A minibinder against a Bacteroidales peroxiredoxin

The surface covered by the binder in this study combined loops, short stretches of helix and neighbouring strands. It belonged to a thioredoxin-dependent peroxiredoxin from Bacteroidales, a member of a family of peroxide-reducing enzymes.

Target sequence: MALQIGDKVPDLLGNDQNGQAFQLSEQKEKKWIIYFYPKDNTSGCTAEACSFRDDYQQLKQMGYGVIGISADSEKSHQKFINSKQLPFQLIADSEHQMAEYFGVWKEKKMMGRTYMGIVRTTFITNEEGIITHILSQKQIQTSTHAQQLIQLLA

Starting sequence of the 80-residue helical minibinder: SIEKEVEKRAMKLFEELYNAEDPEEIISDEELDKELEIFVKYLPDEYALNFLEFALPDIGVDERIYKKHLKKLKKRMARR

Predicted complex (target, then binder):
Amino acid sequence: MALQIGDKVPDLLGNDQNGQAFQLSEQKEKKWIIYFYPKDNTSGCTAEACSFRDDYQQLKQMGYGVIGISADSEKSHQKFINSKQLPFQLIADSEHQMAEYFGVWKEKKMMGRTYMGIVRTTFITNEEGIITHILSQKQIQTSTHAQQLIQLLA
Amino acid sequence: SIEKEVEKRAMKLFEELYNAEDPEEIISDEELDKELEIFVKYLPDEYALNFLEFALPDIGVDERIYKKHLKKLKKRMARR
């Protein structure tokens, strides 16, 4: 199953880095940037997370919360958040349930070997949890991703 | 052969990065840049292209690290 523009995202996105259930309805922000990324602590994912960190207050002023999702463990997320000083939560989708639900858990090939993984994709919702924008891996510039969204959503 | 050994190195590096809890501890950006020079030199063009254009982006490596290598490889492939 893959979510499209016009679809409603699930309220429960999984457990954050502290093992706490993350529900959109319980958060202060009503509009959401839900970004899926391949792996904690890689250079591209670090650049993307740091871009969101650096412009986090502006995104909040525009009414947007930020939540990142990868298949990494809660412990890995804690380390990533602490080392990069990320002001937002990360979902430990270790069984890849959310990635499958959103349609971003895909088969990939590497020199004749097959791997499953998250394709970098960003979903943006309105106040009702309805997807208004989807940015694919080809559209995302990791080091300036938050600025891309600020320009898009302004 | 050196080509087969380099192919083995590329696969091992990819697997280490893919499975690592902390990929930054596996290889620094400077070390990765040097490895990519070796991979482009010794891997078959199609394998090098797959590694640079799909594998590294799929595991979240910053495009600024591999972009120059991809450009060099594509220029070489076009000259044939």
């Amino acid at each position: 199953m893959a979510l499209q523009i016009g679809d409603k995202v699930p309220d429960l996105l999984g457990n954050d880095q502290n093992g706490q259930a993350f529900q959109l309805s319980e958060q202060k922000e009503k509009k959401w940037i839900i970004y899926f990324y391949p792996k904690d602590n890689t250079s591209g994912c670090t650049a993307e997370a740091c871009s969101f960190r650096d412009d986090y207050q502006q995104l909040k002023q525009m009414g947007y919360g930020v939540i990142g999702i990868s298949a990494d463990s809660e412990k890995s997320h804690q380390k990533f958040i602490n080392s990069k000083q990320l002001p937002f939560q990360l979902i430990a989708d270790s069984e890849h349930q959310m990635a499958e639900y959103f349609g971003v858990w895909k088969e990939k090939k590497m020199m004749g070997r097959t791997y499953m993984g998250i394709v970098r994709t960003t979903f943006i919702t309105n106040e009702e949890g309805i997807i208004t924008h989807i940015l694919s891996q080809k559209q995302i510039q990791t080091s300036t991703h938050a600025q891309q969204l600020i320009q898009l959503l302004a | 052969s050196i080509e087969k050994e380099v192919e083995k190195r590329a696969m091992k590096l990819f697997e280490e990065l893919y499975n690592a809890e902390d990929p930054e501890e596996i290889i620094s950006d400077e070390e990765l840049d040097k490895e990519l020079e070796i991979f482009v030199k010794y891997l078959p063009d199609e394998y090098a292209l797959n590694f640079l254009e799909f594998a590294l982006p799929d595991i979240g490596v910053d495009e600024r690290i591999y972009k120059k290598h991809l450009k060099k490889l594509k220029k070489r492939m076009a000259r044939r």

All structures and binding effects described here were computed, and would need testing in the laboratory. Each mutant was made by substitution in the best binder so far, the incumbent, and was compared with it.

The first mutant, N50D/D58A, changed two residues in the binder's third helix. Neither had contacts that could be assigned, because the starting design could not be placed reliably on the target. Predicted affinity rose, and the mutant became the incumbent. Asp50 lay at the fringe of target Lys109 and Met110, while Ala58 rested against target Lys108. A carboxylate near a lysine may have helped, but the two substitutions were not tested separately.

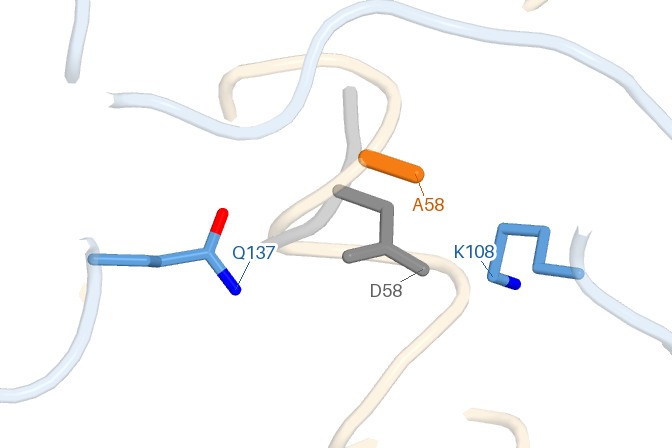
D58A with target Lys108 and Gln137, showing the old side chain in gray, the new one in orange and target residues in blue. Throughout, dashed lines are the polar contacts of just the one model drawn; the text follows the consensus of the predictions, so the two can differ.

G60I replaced a loop glycine whose backbone formed hydrogen bonds with target Thr42 and the backbone of target Gly44. The mutant scored below the incumbent and was dropped. The binder no longer had a well-defined position on the target. Backbone hydrogen bonds require a close approach, which a bulky, β-branched side chain probably obstructed.

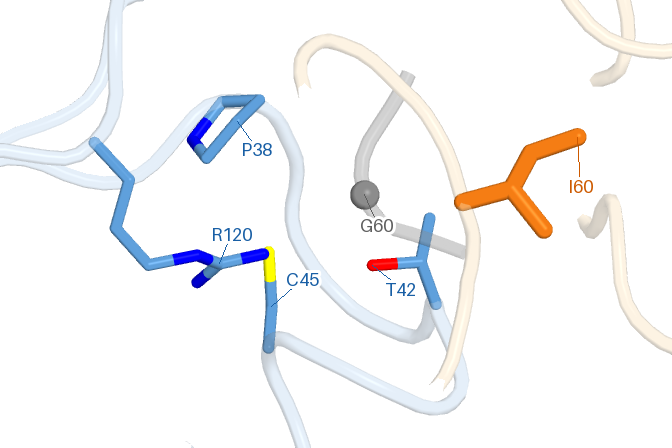
G60I with target Pro38, Thr42, Cys45 and Arg120.

P57Y exchanged a third-helix proline that only grazed target Pro38 and Gln137. Predicted binding was improved, and Tyr57 was kept. The tyrosine lay against target Gln137; elsewhere, binder Glu7 and Ala10 met target Met111, and binder Asp22 met target Asn41, although binder Ala55, Gly60 and Asp62 gave up contacts. The gain could have come from the ring's broad surface, from relieving the helix of a proline, or from both.

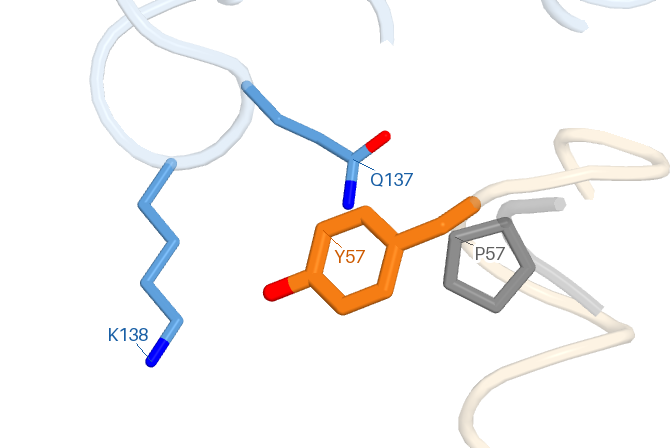
P57Y with target Gln137 and Lys138.

In the first helix, F14L altered a phenylalanine nestled against target Met110 and Tyr115. Predicted affinity fell, so Phe14 stayed. Leucine reached the same partners, but binder Glu7 lost target Met111, and binder Pro23 and Glu24 lost interactions with target Asn41. The larger, flatter ring apparently seated the binder in a way that supported contacts farther off.

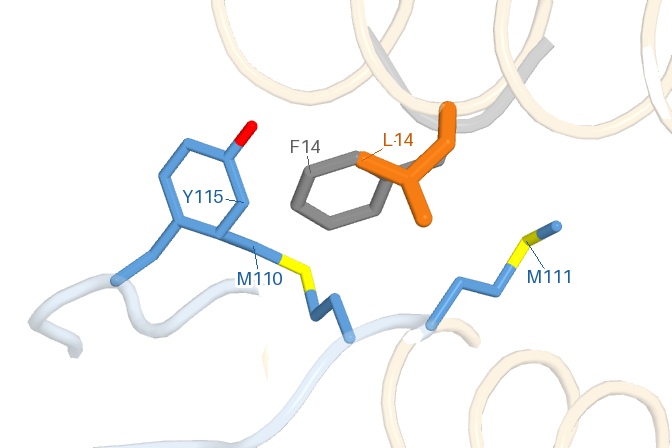
F14L with target Met110, Met111 and Tyr115.

L17I/E46Y changed a first-helix leucine that brushed target Lys39 and a third-helix glutamate that formed a salt bridge with target Lys109. Predicted binding was essentially unchanged, and the incumbent stood. Ile17 remained marginal, Tyr46 found no lasting partner, and binder Tyr57 gained contact with target Lys138. Either the salt bridge was worth little in this design or other changes offset its loss.

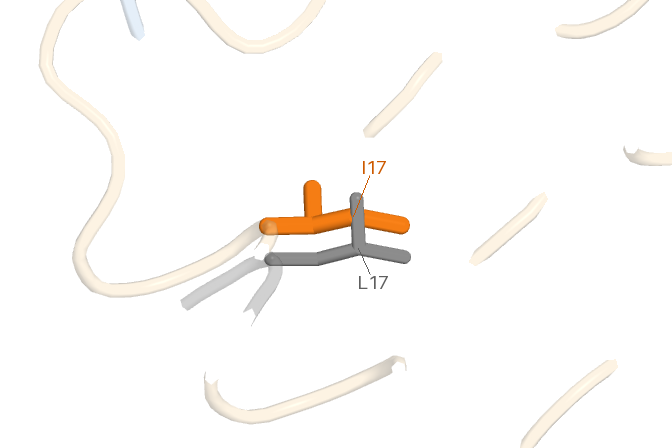
L17I, with no target residue near enough to be drawn.

A20I/Y57T involved a loop alanine, hydrogen-bonded through its backbone to target Lys39, and the tyrosine lying on target Gln137. The pair was predicted to diminish binding and was discarded. Both new residues preserved those interactions, but binder Glu24 lost its backbone hydrogen bond with target Asn41 and its packing against target Thr42. Extra bulk at position 20 may have disturbed the loop, or threonine may have offered too little surface at position 57.

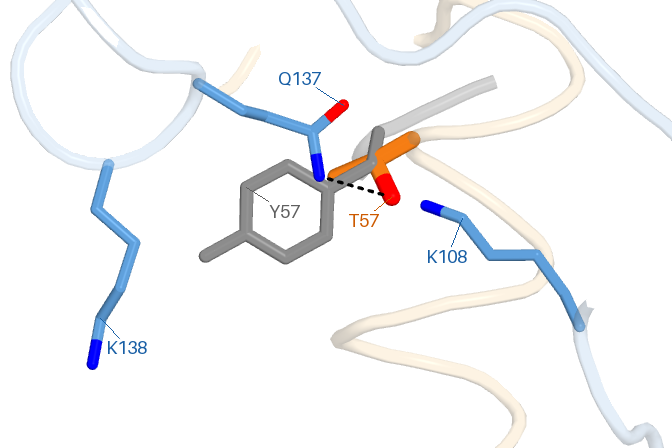
Y57T with target Lys108, Gln137 and Lys138.

E21Y/E24W placed two aromatic residues in the same binder loop. Glu21 had skimmed target Asp40 and Asn41, whereas Glu24 had packed against target Asn41 and Thr42, with hydrogen bonds to the Asn41 backbone and to target Thr46. The mutant scored below the incumbent, and both glutamates remained. Tyr21 reached target Ser76, and Trp24 bonded to the target's Asn41 backbone while covering its Thr42 and Ser43. However, binder Asp22 and Pro23 came away from target Asn41, and binder Ile59 lost a backbone hydrogen bond with target Gly44. The rings seemed to gain their contacts at the expense of existing ones.

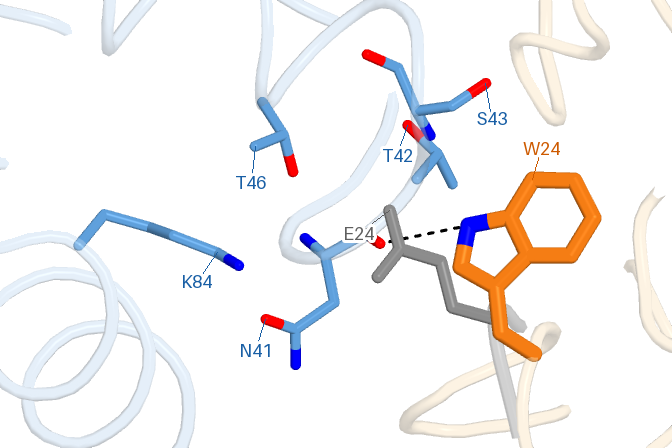
E24W with target Asn41, Thr42, Ser43, Thr46 and Lys84.

L17F enlarged the leucine at the edge of target Lys39. Predicted affinity held about level, and the substitution was not adopted. Phe17 reached target Thr42, while binder Glu24 lost its packing there and binder Asp22 lost target Asn41, suggesting a roughly even exchange.

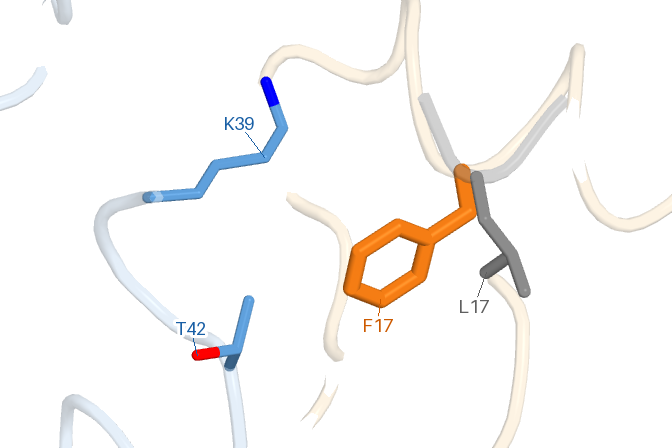
L17F with target Lys39 and Thr42.

Y18H replaced a first-helix tyrosine that leaned on target Tyr115 and formed a hydrogen bond to the backbone of target Met116. The mutant scored about level with the incumbent, which was retained. Histidine still touched target Tyr115, and a hydrogen bond from its backbone to target Lys39 appeared as the Met116 bond disappeared. A smaller polar ring was apparently adequate here.

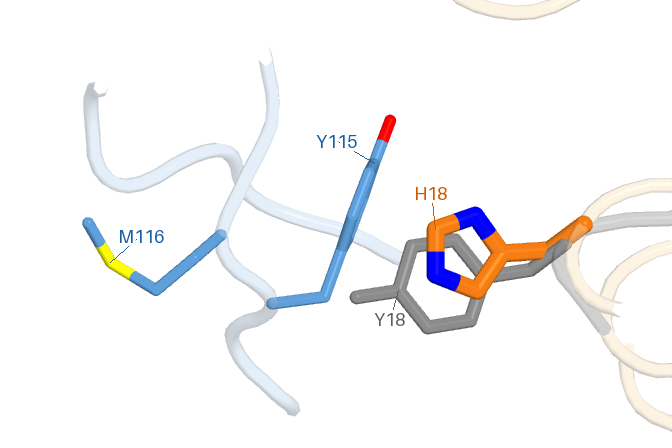
Y18H with target Tyr115 and Met116.

Y47L changed a third-helix tyrosine that rested on target Met111. Predicted affinity fell sharply, and Tyr47 was kept. Leucine still touched the methionine, but the whole binder shifted. Binder Phe14 and Phe54 gained contacts with target Arg113 and Tyr115, respectively, while binder Ala10 left target Met111, binder Tyr18 lost its bond to target Met116, and binder Asp22 left target Asn41. Aromatic rings pack well against methionine, and this one probably helped set the binder's orientation.

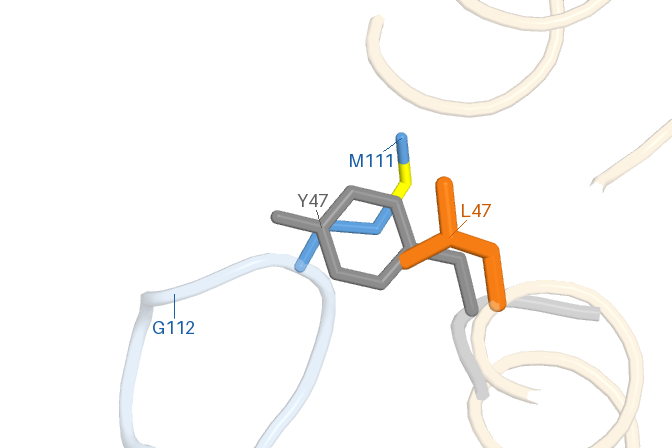
Y47L with target Met111 and Gly112.

A58D/G60A restored the original aspartate at position 58 and added a methyl group at position 60. Ala58 had made only glancing contact with target Pro38, Thr42 and Tyr115, and the Gly60 backbone had bonded to target Ser43 and Gly44. The pair was predicted to boost binding and was carried forward. Asp58 packed against target Lys108 and Tyr115, forming a salt bridge with the former and a hydrogen bond with the latter. Ala60 bonded backbone to backbone with target Ser43 and Gly44 and fitted against that glycine. Binder Phe54 gained target Tyr115, though binder Asp22 and Pro23 lost some packing. Either substitution could have contributed, and the result suggested that N50D might have driven the first mutant's gain.

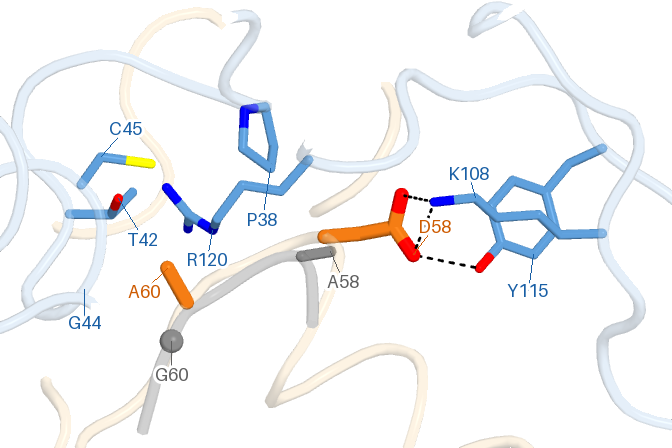
A58D/G60A with target residues including Thr42, Gly44, Lys108 and Tyr115.

D50V/Y57N replaced the tyrosine on target Gln137 and an aspartate that now lay against target Lys109 and Met110 and bonded to the backbone of target Met111. Predicted binding was reduced, and neither substitution was kept. Val50 retained only target Met110, whereas Asn57 both touched and hydrogen-bonded to target Gln137. The inability of a valine side chain to accept a hydrogen bond was a plausible cause, although removal of the tyrosine ring may also have mattered.

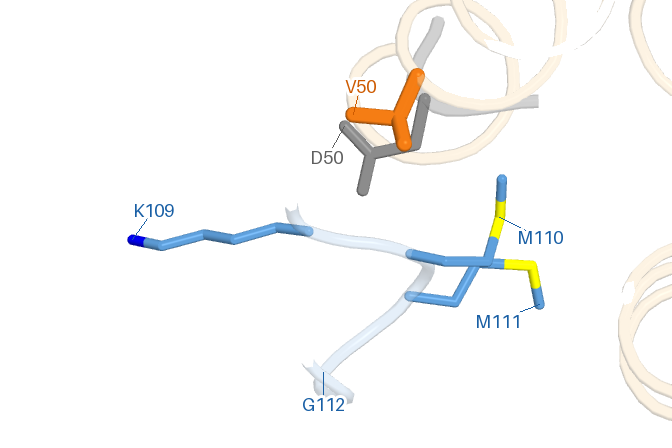
D50V with target Lys109, Met110, Met111 and Gly112.

In the second helix, D29E lengthened an aspartate that was hydrogen-bonded to target Ser43. The mutant scored above the incumbent and replaced it. Glu29 bonded to the same serine, and binder Glu46 regained its salt bridge with target Lys109. The extra methylene may have let the binder settle more comfortably, but the local contacts alone did not explain the gain.

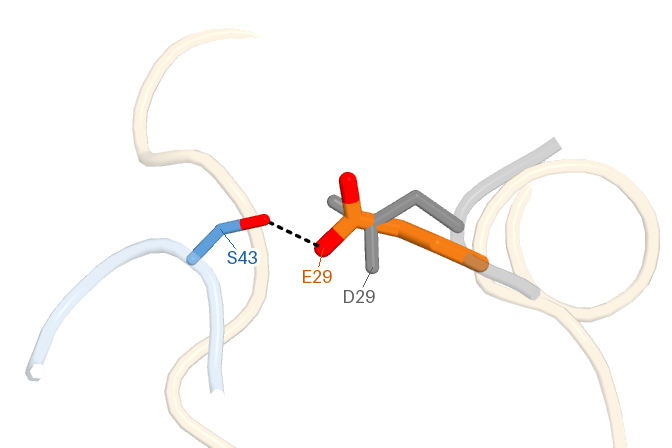
D29E with target Ser43.

E24G removed the side chain of a loop glutamate that by then had no persistent contact with the target. Predicted binding was effectively unchanged, and Glu24 stayed. Glycine likewise found no partner, consistent with a position that now contributed little to the interface.

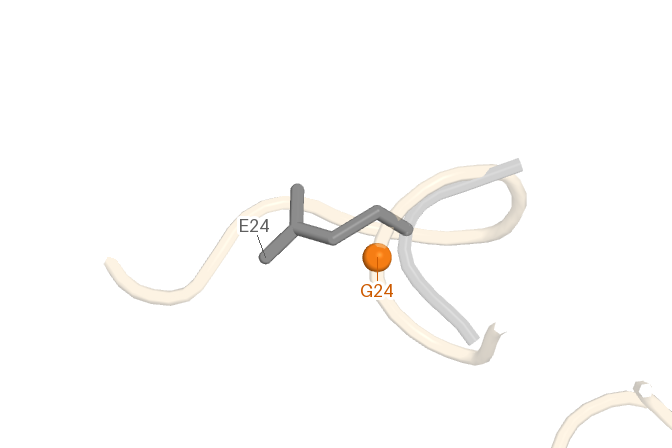
E24G, with no target residue close enough to be shown.

E46D/D58A shortened two third-helix side chains. Glu46 had paired with target Lys109, and Asp58 had engaged target Lys108 and Tyr115. Predicted affinity fell, and the mutant was set aside. Asp46 made no stable contact, Ala58 merely brushed target Pro38, Lys39 and Tyr115, and binder Asp50 lost a salt bridge with target Lys109. Losing the charge pairing at both lysines was the likely cause, though the cost could not be divided between the substitutions.

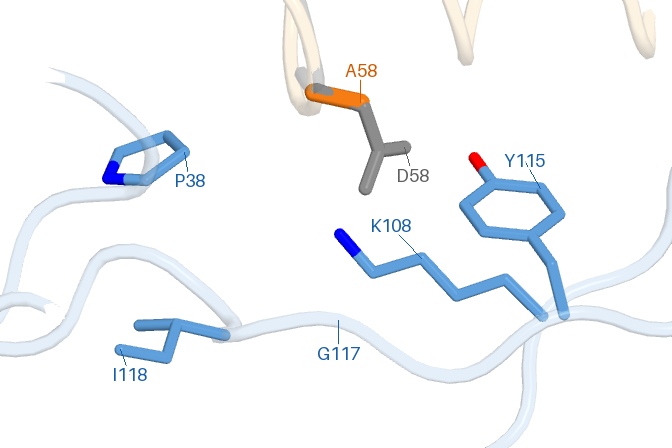
D58A with target Pro38, Lys108, Tyr115, Gly117 and Ile118.

E21D/D50I altered a loop glutamate that grazed target Lys39, together with the aspartate that paired with target Lys109, touched target Met110 and bonded to the target's Met111 backbone. The mutant scored far below the incumbent and was rejected. Asp21 remained peripheral, near target Lys39 and Asp72, and Ile50 kept only target Met110. Binder Glu46 also lost its salt bridge with target Lys109, although binder Pro23 gained target Thr42. As with valine, the loss of polar interactions at position 50 offered the likeliest explanation, but a contribution from E21D could not be excluded.

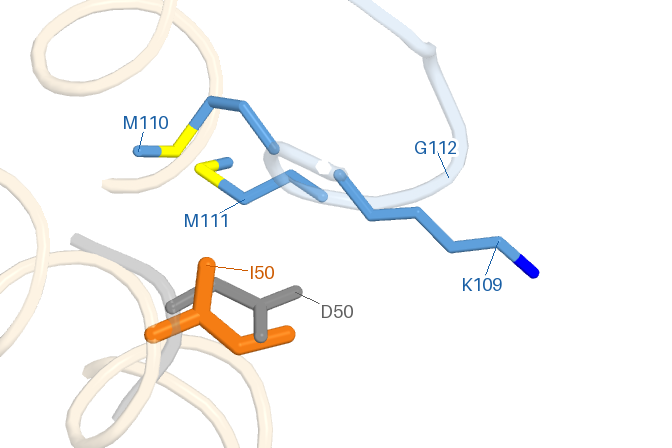
D50I with target Lys109, Met110, Met111 and Gly112.

A60D introduced a carboxylate where alanine sat against target Thr42 and Gly44 and shared backbone hydrogen bonds with target Ser43 and Gly44. Predicted binding was reduced, so Ala60 remained. Asp60 kept the packing and added hydrogen bonds to target Thr42 and the target's Cys45 backbone, plus a salt bridge with target Arg120, but the backbone-to-backbone bonds were gone. The new interactions probably failed to repay that loss and the cost of stripping water from a charged group.

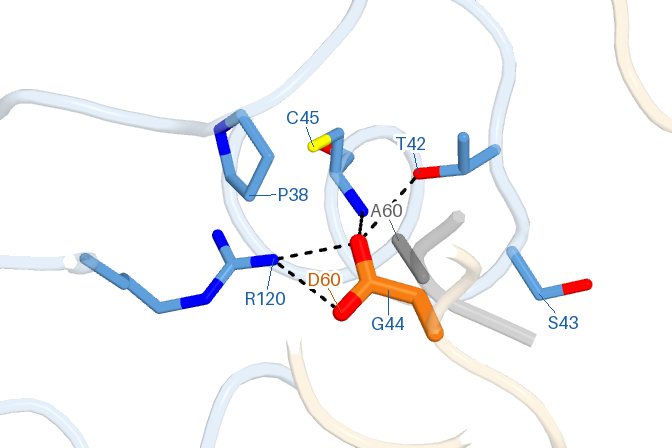
A60D with target Pro38, Thr42, Ser43, Gly44, Cys45 and Arg120.

The best design overall carried D29E/N50D/P57Y/G60A, with position 58 returned to its original aspartate. It scored far above the starting design, and its interface was predicted with confidence.

Final sequence: SIEKEVEKRAMKLFEELYNAEDPEEIISEEELDKELEIFVKYLPDEYALDFLEFALYDIAVDERIYKKHLKKLKKRMARR

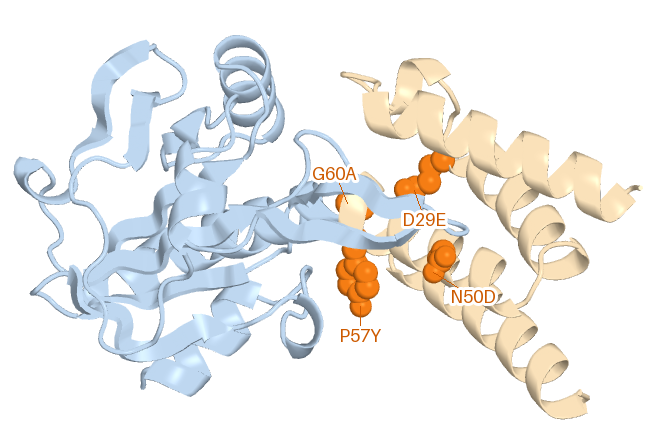
The final complex, with the target in pale blue, the binder in pale orange and side chains that differ from the start as orange spheres.

Taken together, the predictions favored a nonpolar, largely aromatic face over target Met110, Met111 and Tyr115, supplied by binder Ala10, Met11, Phe14, Tyr18, Tyr47, Phe51 and Phe54. Leucine was a poor replacement for the ring at position 14 and especially at 47, whereas histidine was tolerated at 18. Around this face they favored acidic side chains, with binder Asp50 and Glu46 meeting target Lys109 and binder Asp58 meeting target Lys108 and Tyr115. That evidence came from double mutants and was weakest for Glu46. Binder Glu15 also paired with target Arg113 but was never varied.

Elsewhere, the predictions favored tyrosine at binder position 57 against target Gln137, glutamate at 29 for target Ser43, and a small residue such as alanine at 60, which let the binder's backbone meet that of target Ser43 and Gly44. Binder position 17 accepted other nonpolar residues without benefit. The changes to avoid, by these predictions, were bulk or negative charge at position 60, branched nonpolar residues at 50, removal of the rings at 14 and 47, and large aromatics placed together at loop positions 21 and 24.